Mutating a nanobody against a CheW-like protein

Let's begin with the surface that our nanobody covered. The target was a CheW-like domain-containing protein from an unclassified Clostridium, and the site ran from a highly charged stretch near its N-terminus across neighbouring strands and a short helix, where several hydrophobic side chains lay together. Nothing you will hear was measured: every structure and outcome was predicted.

Here is the target: MNREKEGCRMEIETARELLCFSSDGAYYAVDFLDIVEICIHIRLQFVPRQPEHFCGVFYYKGMIVPVVRLGGRREEMPDGNATVLVVKGKPDLFGILLPGSPWMESVEEKHLAKDHSGAVIPERWAAKGIYWKHDRMICLLDIDRSKEMLSADVRI

And here is the starting nanobody: QVQLVESGGGLVQAGGSLRLSCAASGFTSTIDVMGWYRQAPGKEREFVAAISSSVGFSYYADSVKGRFTISRDNAKNTVYLQMNSLKPEDTAVYYCAVRAVDYGSRGLRYKYWGQGTQVTVSS

This is the structural model for those sequences.
């Protein structure tokens, strides 16, 4: 029994907590701090004259949130059962369509390689770097920079 | 001196509940993520739950979804784990983890671990 013992022992490491997911055969991550919510069972509303990566919009707490897909493939829009990762972006929120179940990783900052030349980074997305975990190359997305690049094509 | 003080562990019957607490003190930097991990004998340490301090986004491992609830009190720098419907498979040492931002470096984050608190669920 040692529940109330001293909390004096500390292990100090530099770390990022990442929400990871796969899309179109590649692995991506978003920093836990960039996440607002994971919304499930979302029916997206179509908006005409939008770029190929645009999946639609949905209402989120009184706001219209645009949703984009990650990856270059043209797949059918989810039929009323989308899972959307809502992320912070300045000044507005946006959503990333999640094709499967995400998971958590903790990575040391020093192991995050900023040279991501070997990673598959979809058009109009930016990365902060990559790391290797369990034989997977995981690309950490730069949410703010990606929002700027994605927004350049949106005509709302 | 930075400290993490865990409490609330113990022995409980299957189907029972426990509430873990982890109080963080001595931090001069901003705590931005708090969470819980666990390690059963002979197994690797595994993620249980985490919560952000900014918007309160929480995320759970699949094995505990619907049974465990993470919450925080930012004024006290304390994170809680309410564990309901406990199963023998939840038996483990539970570790508090805290991530804080070092003002001397943009985006550099330090992760601190508590000493752990034993949770034992008997059948």
């Amino acid at each position: 029994m040692n529940r109330e013992k001293e909390g004096c022992r500390m292990e100090i490491e530099t770390a990022r907590e990442l929400l990871c997911f796969s899309s179109d055969g590649a692995y991506y991550a978003v920093d836990f701090l960039d996440i607002v919510e994971i919304c499930i069972h979302i029916r997206l509303q179509f908006v005409p004259r939008q770029p190929e990566h645009f999946c639609g919009v949905f209402y989120y707490k009184g706001m219209i949130v645009p949703v984009v897909r990650l990856g270059g493939r043209r797949e059918e829009m989810p039929d009323g059962n989308a899972t959307v990762l809502v992320v912070k972006g300045k000044p507005d929120l946006f959503g990333i369509l999640l094709p499967g179940s995400p998971w958590m990783e903790s990575v040391e900052e020093k192991h995050l390689a900023k040279d991501h030349s070997g990673a598959v980074i979809p058009e109009r997305w930016a990365a902060k770097g990559i790391y290797w975990k369990h034989d997977r190359m995981i690309c950490l997305l730069d949410i703010d920079r990606s929002k700027e690049m994605l927004s350049a094509d949106v005509r709302i | 001196q930075v400290q993490l003080v865990e409490s609330g562990g113990g022995l409980v019957q299957a189907g029972g509940s426990l509430r873990l607490s982890c109080a963080a003190s001595g931090f001069t930097s901003t705590i931005d993520v708090m969470g819980w991990y666990r390690q059963a004998p002979g197994k690797e340490r595994e993620f249980v739950a985490a919560i952000s301090s900014s918007v309160g986004f929480s995320y759970y491992a699949d094995s505990v979804k619907g049974r465990f609830t993470i919450s925080r009190d930012n004024a006290k720098n304390t994170v809680y784990l309410q564990m309901n419907s406990l199963k023998p498979e939840d038996t483990a040492v539970y570790y508090c983890a805290v991530r804080a931002v070092d003002y001397g470096s943009r985006g550099l984050r330090y992760k601190y671990w508590g000493q752990g608190t034993q949770v034992t669920v008997s059948s």

I'll number residues sequentially along each chain, without an antibody scheme. At the start, the binder's V33 in CDR1 and A50, S52, F57 and Y59 in CDR2 gathered around target F32. CDR3 lay along the N-terminal stretch and formed salt bridges to target E17 and D31. A script chose the mutations, making each variant from the best design so far, which I'll call the template.

The first variant was V33L+S58T, and all told, it was predicted to bind far more weakly. Binder V33 had rested against target F32 and L33, while S58 had no steady contact. The variant could not be placed reliably on the target. Leucine may have been too long for the space valine filled, although the mutations were not tested separately.

D32I+F57L+R99D appeared in the predictions to compromise binding severely. In the template, D32 touched target L33, F57 covered target F32 and I35 through E37 to I38, and R99 paired with target D31. No trustworthy pose emerged. Removing a broad aromatic ring and setting one acid opposite another were both plausible costs.

Next came K111R, and its computed outcome was a more stable complex. The CDR3 lysine had made a salt bridge with target E17 and a backbone hydrogen bond with E13. Arginine kept the bridge and, in place of that backbone bond, leaned on target A15 and hydrogen-bonded to S106. Its longer reach and broader charged head probably outweighed the losses, which included binder Y37's hydrogen bond to E17. This became the template.

Against that template, V33G+S105G+R111K lost heavily on predicted affinity.

Let me keep those first three in view as we go on.

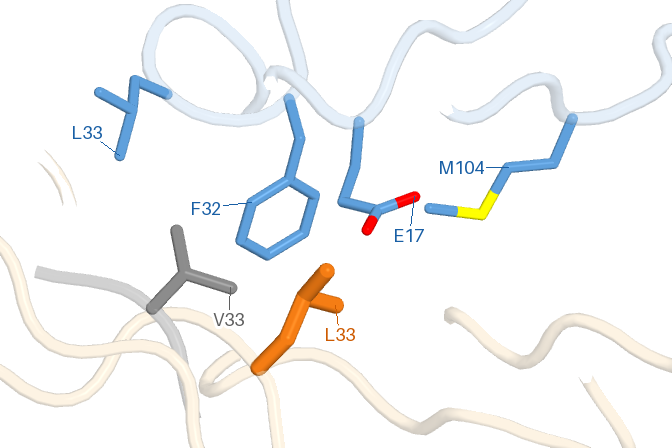
Close-up of V33L near target E17, F32, L33 and M104, with the old side chain gray, the new one orange and target residues blue. The close-ups each come from a single predicted structure, whose polar contacts are dashed; the description keeps to bonds found in a majority of the models.



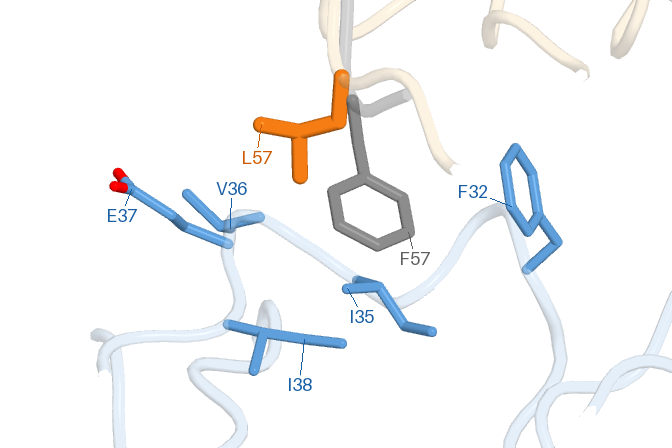
F57L laid onto the earlier pose, with target F32, I35, V36, E37 and I38.



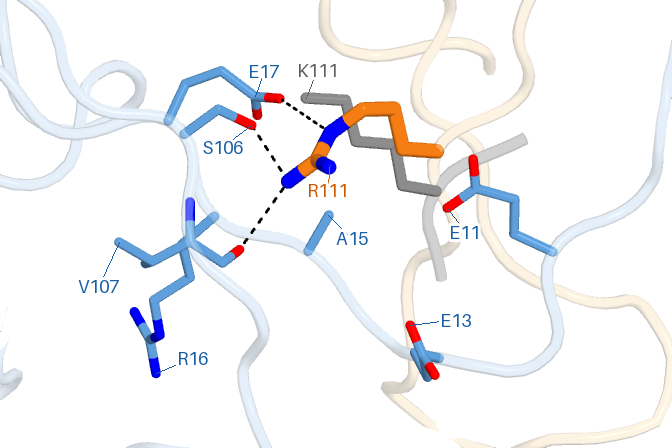
K111R with target E13, A15, E17 and S106.

In V33G+S105G+R111K, glycine removed the side chain that met target F32 and L33, and lysine undid the arginine we had just gained. Binder S105 had no lasting contact. There was no reliable pose to inspect, but lost packing and more flexible loops could both have contributed.

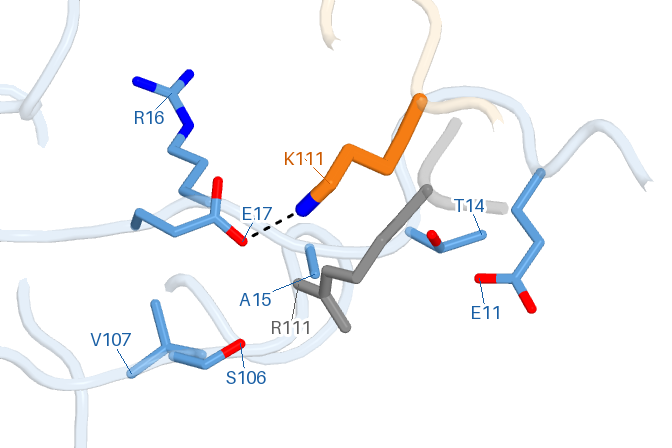
R111K with target A15, R16, E17 and S106.

With V33R+Y110F in place, the binder was expected to hold the target much more loosely. Arginine brought a long, charged side chain to the hydrophobic spot beside target F32 and L33. Phenylalanine kept the ring that had lain on target I12 and T14, dropping only the hydroxyl. Chemistry made V33R the likelier cause, but no dependable pose was available to check that.

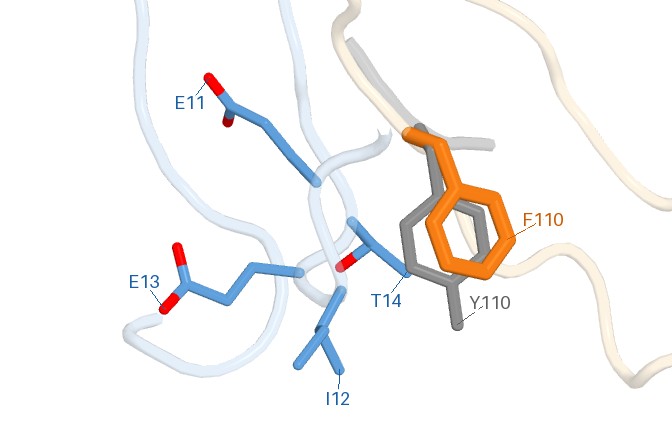
Y110F laid onto the earlier pose, with target E11, I12, E13 and T14.

The F57H variant, all told, bound far more weakly in the prediction. This CDR2 phenylalanine had spread across target F32, I35, V36, E37 and I38, and with histidine the binder found no convincing position. Here we could assign the effect to a single mutation. A smaller, more polar ring apparently could not substitute on this largely hydrophobic patch.

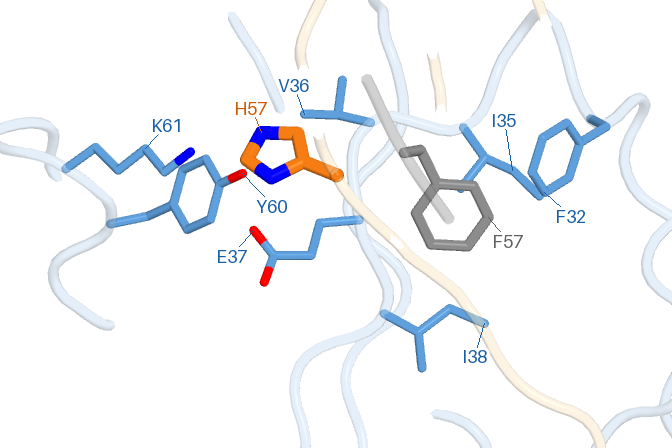
F57H with target F32, I35, V36, E37 and I38.

T30I+V55I+R111K appeared to compromise predicted binding. Binder position 30 made no steady contact either way, and I55 settled against target V36 and K88, which valine had only grazed. Lysine at 111 kept the bridge to target E17 and made a backbone bond with E11, but gave up A15 and S106. The extra CDR2 packing seemingly did not repay the loss of arginine.

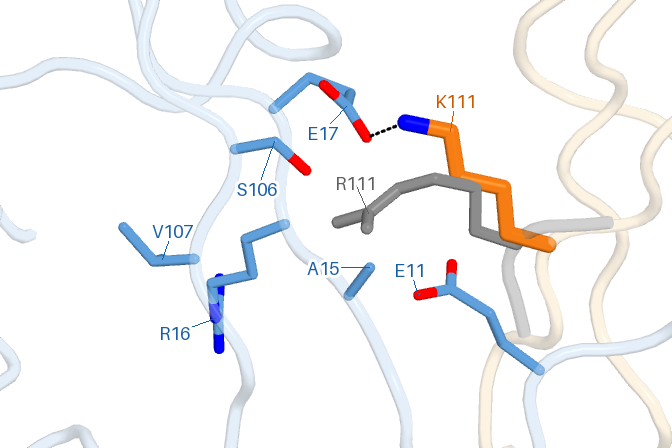
R111K with target E11, A15, E17 and S106.

For L108I+R109D, the modelled outcome was a stabilized complex. In CDR3, I108 sat against target T14, which leucine had merely brushed. Position 109 kept its backbone hydrogen bond to target A15 despite the charge reversal. Closer packing may have helped, as may less positive charge around target R16, although binder R99 now came close to that arginine. Both mutations went into the template.

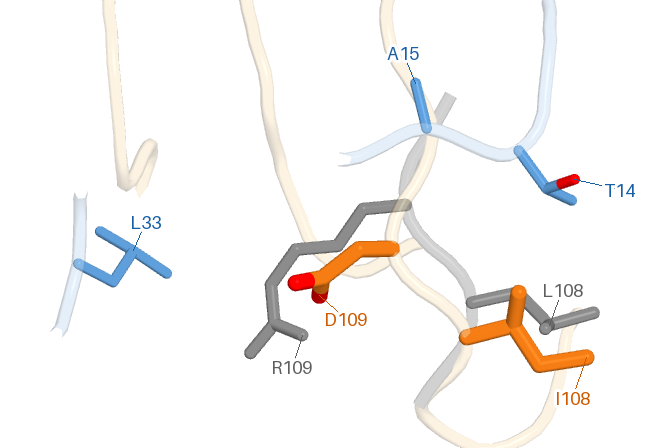
R109D and L108I with target T14, A15 and L33.

Compared with this template, I51E+Y59H+Y112L fell far behind on predicted affinity. Binder Y59 had nestled among target L19, F32, I38, P102 and M104, hydrogen-bonding to the backbone of P102. Y112 had covered target M10 and I12, and I51 had skimmed F32. The variant's placement was uncertain, so shrinking either tyrosine or adding a charge at 51 could have been responsible.

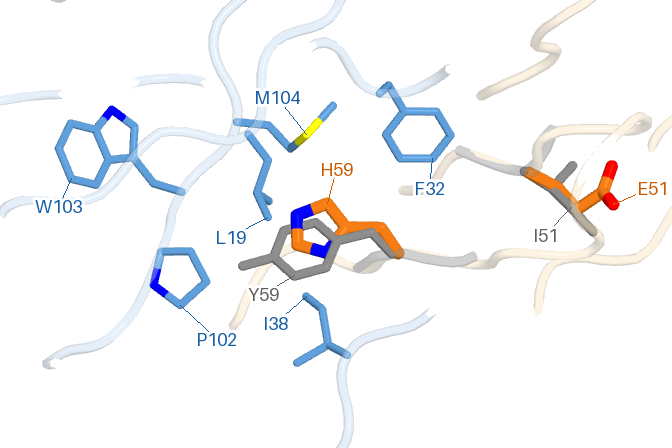
Y59H and I51E laid onto the earlier pose, with target L19, F32, I38, P102 and M104.

Once it carried Y59L+Y112L, the binder was predicted to bind far more loosely, again without a reliable pose. Leucine kept both positions hydrophobic, but offered neither a flat ring nor a hydroxyl for the backbone of target P102. That suggested hydrophobicity alone was insufficient at one or both positions.

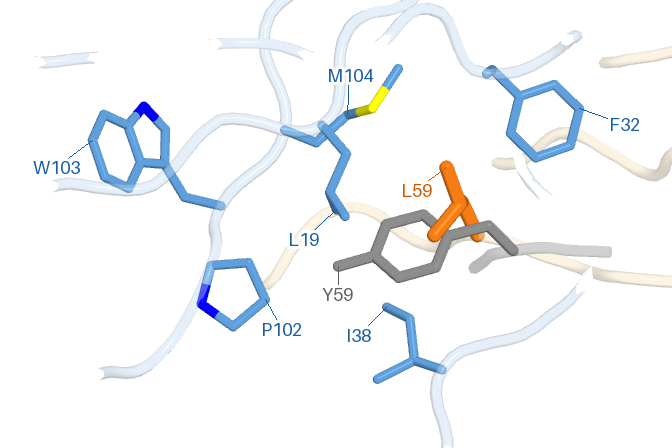
Y59L with target L19, F32, I38, P102 and M104.

Taken together, Y59L+D102G+R111S gave much weaker computed binding. Besides replacing Y59, it removed the binder's D102 salt bridge to target R3 and cut back R111, which by then bridged both target E13 and E17. With several parts of the interface altered and no credible pose, the damage could not be apportioned.

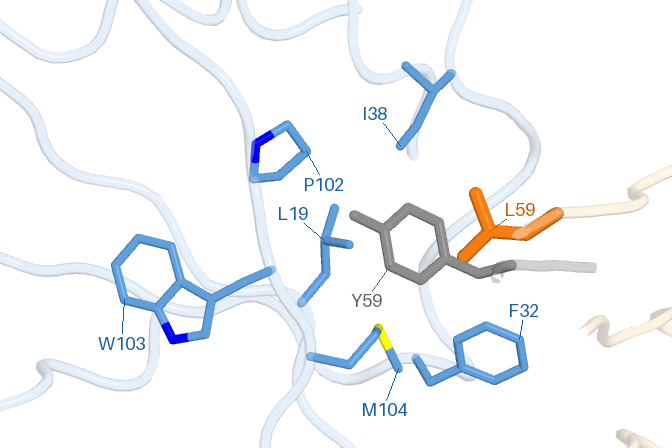
Y59L with target F32, I38, P102, W103 and M104.

According to the predictions, S52A+Y59W appeared to impair binding greatly. Both binder residues had touched target F32, and the variant had no well-defined placement. Alanine removed a small hydroxyl, while tryptophan added bulk and lacked the hydroxyl suited to target P102. Perhaps that site needed tyrosine's particular shape, though S52A could have shared the blame.

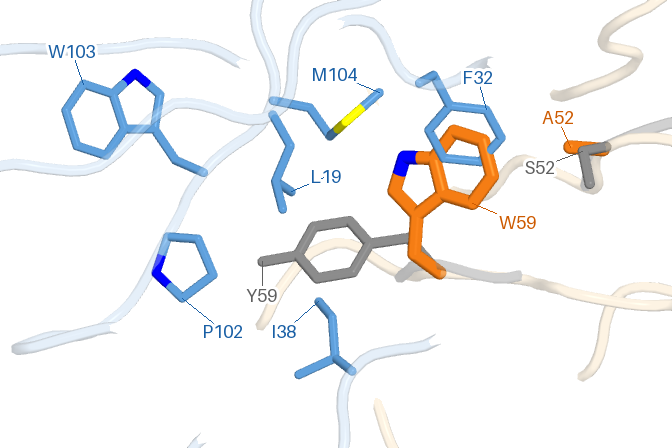
Y59W and S52A laid onto the earlier pose, with target L19, F32, I38, P102 and M104.

The predicted outcome of S54D+S58T+D102R was a more stable complex. In CDR2, D54 turned a hydrogen bond with target K88 into a salt bridge. In CDR3, position 102 switched partners from target R3 to E4. T58, like the serine before it, had no steady contact, so better charge pairing was the likely explanation. All three entered the template. That S58T was tolerated here also pointed to V33L as the trouble in our first variant.

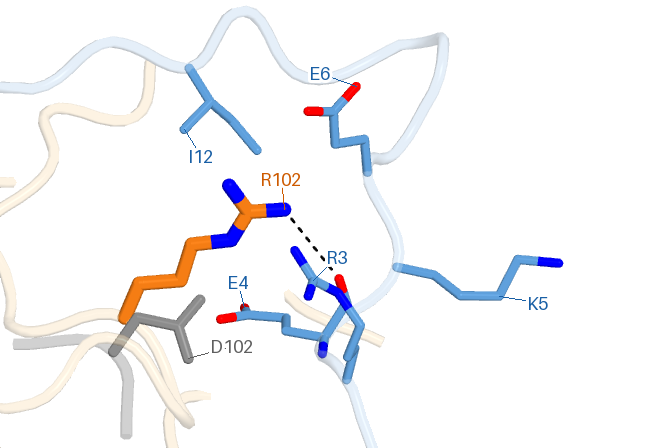
D102R with target R3, E4, K5 and E6.

Against the updated template, D54S+R99Y lost by a wide margin on modelled affinity. Position 54 fell back to a hydrogen bond with target K88. Y99 touched target A15 and hydrogen-bonded to E17 and S106, but arginine's bridges to E17 and D31 were gone. Binder Y37 regained its bond to E17, while the bridges from binder R111 to E17 and R45 to E11 disappeared. Neutral hydrogen bonds seemed a poor exchange for this charged network.

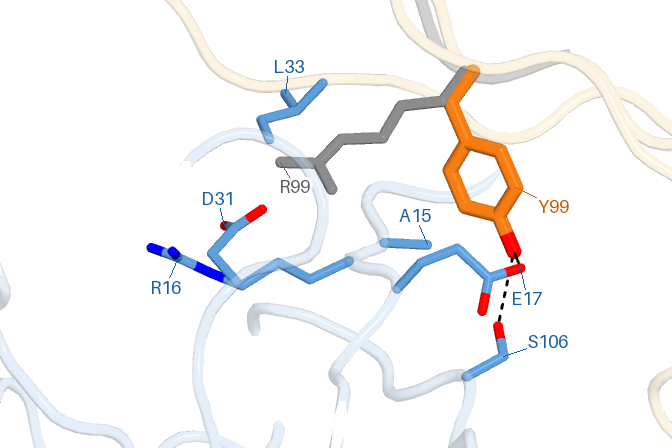
R99Y with target A15, R16, E17, D31 and S106.

With D32A alone, the binder was expected to bind far more loosely. The CDR1 aspartate had simply rested on target L33, yet without it the pose shifted, leaving alanine in glancing contact with target V36, E37, Y60 and K61. Binder Y37 lost target S106, I108 lost T14, and D109 lost its bond to A15. Aspartate may have helped orient the binder, but its modest contact did not explain so large an effect.

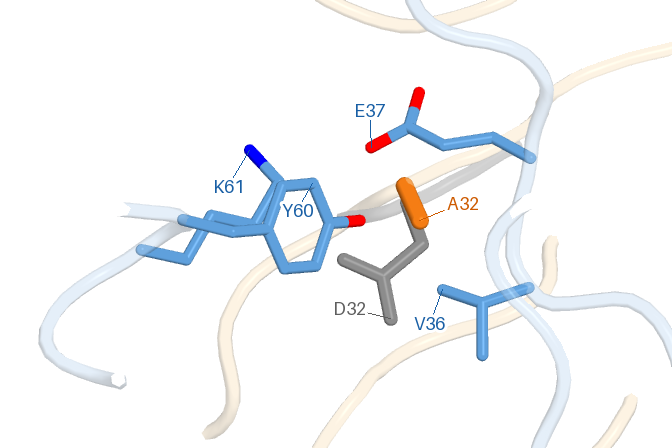
D32A with the old binder laid onto the new pose, beside target V36, E37, Y60 and K61.

All told, I51V+D54Q+R111K was predicted to bind more weakly. Position 51 only grazed target F32, before and after. Neutral Q54 scarcely reached target K88, giving up the salt bridge. K111 retained target A15, E17 and S106, but lost the bridge to E13 and the bond to R16's backbone, and binder D109 lost its bond to A15. Reduced charge pairing was a plausible cause.

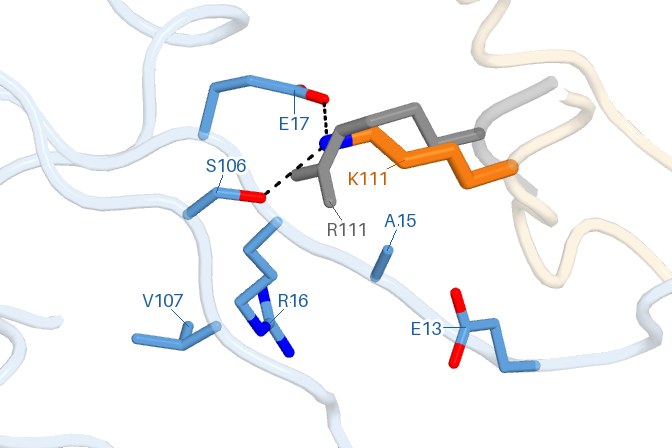
R111K with target E13, A15, R16, E17 and S106.

For D54T+Y59M+I108A, the computed outcome was a strongly destabilized complex. T54 offered target K88 a hydrogen bond in place of the salt bridge. M59 still lay against target L19, F32, P102 and M104, but lost I38 and the bond to P102's backbone. A108 hardly reached target T14. These separate losses probably added up.

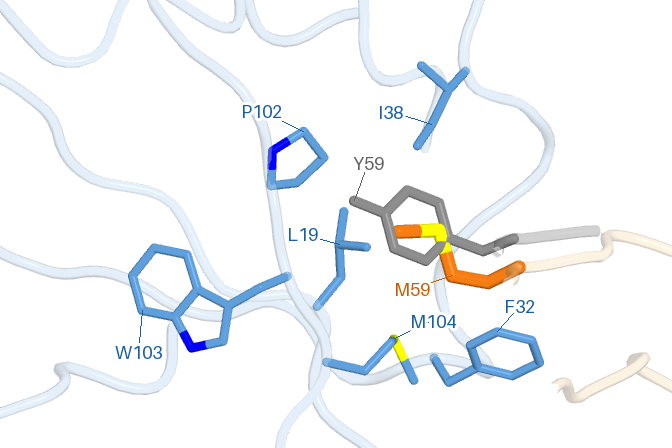
Y59M with target L19, F32, I38, P102 and M104.

So the best design carried S54D+S58T+D102R+L108I+R109D+K111R. It was predicted to bind far better than the starting nanobody, with a confidently modelled interface.

Here is its sequence: QVQLVESGGGLVQAGGSLRLSCAASGFTSTIDVMGWYRQAPGKEREFVAAISSDVGFTYYADSVKGRFTISRDNAKNTVYLQMNSLKPEDTAVYYCAVRAVRYGSRGIDYRYWGQGTQVTVSS

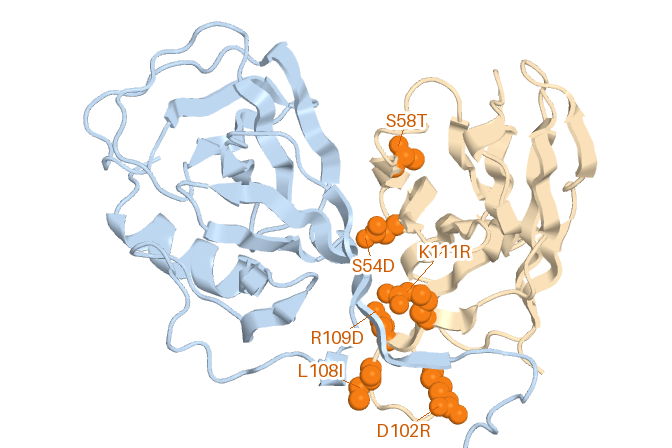
The whole final complex, with the target pale blue, the binder pale orange and the side chains that differ from the start as orange spheres.

What, then, did this target want from a binder? Around target F32 and L33, the predictions favored a close fit: aspartate at binder position 32, compact valine at 33, phenylalanine at 57 and tyrosine at 59. Single mutations supported D32 and F57, whereas V33 and Y59 were only ever changed alongside other residues. Along the target's N-terminal stretch, they favored arginine over lysine at binder position 111, reaching target E13, E17 and S106. With less direct evidence, they also favored binder R99 between target E17 and D31, an acid at 54 facing target K88, R102 near target E4, I108 against target T14, and Y112 over target M10 and I12. The changes to avoid, by these predictions, were resizing or charging position 33, replacing the CDR2 aromatics, trimming D32 to alanine, and trading salt bridges for neutral contacts.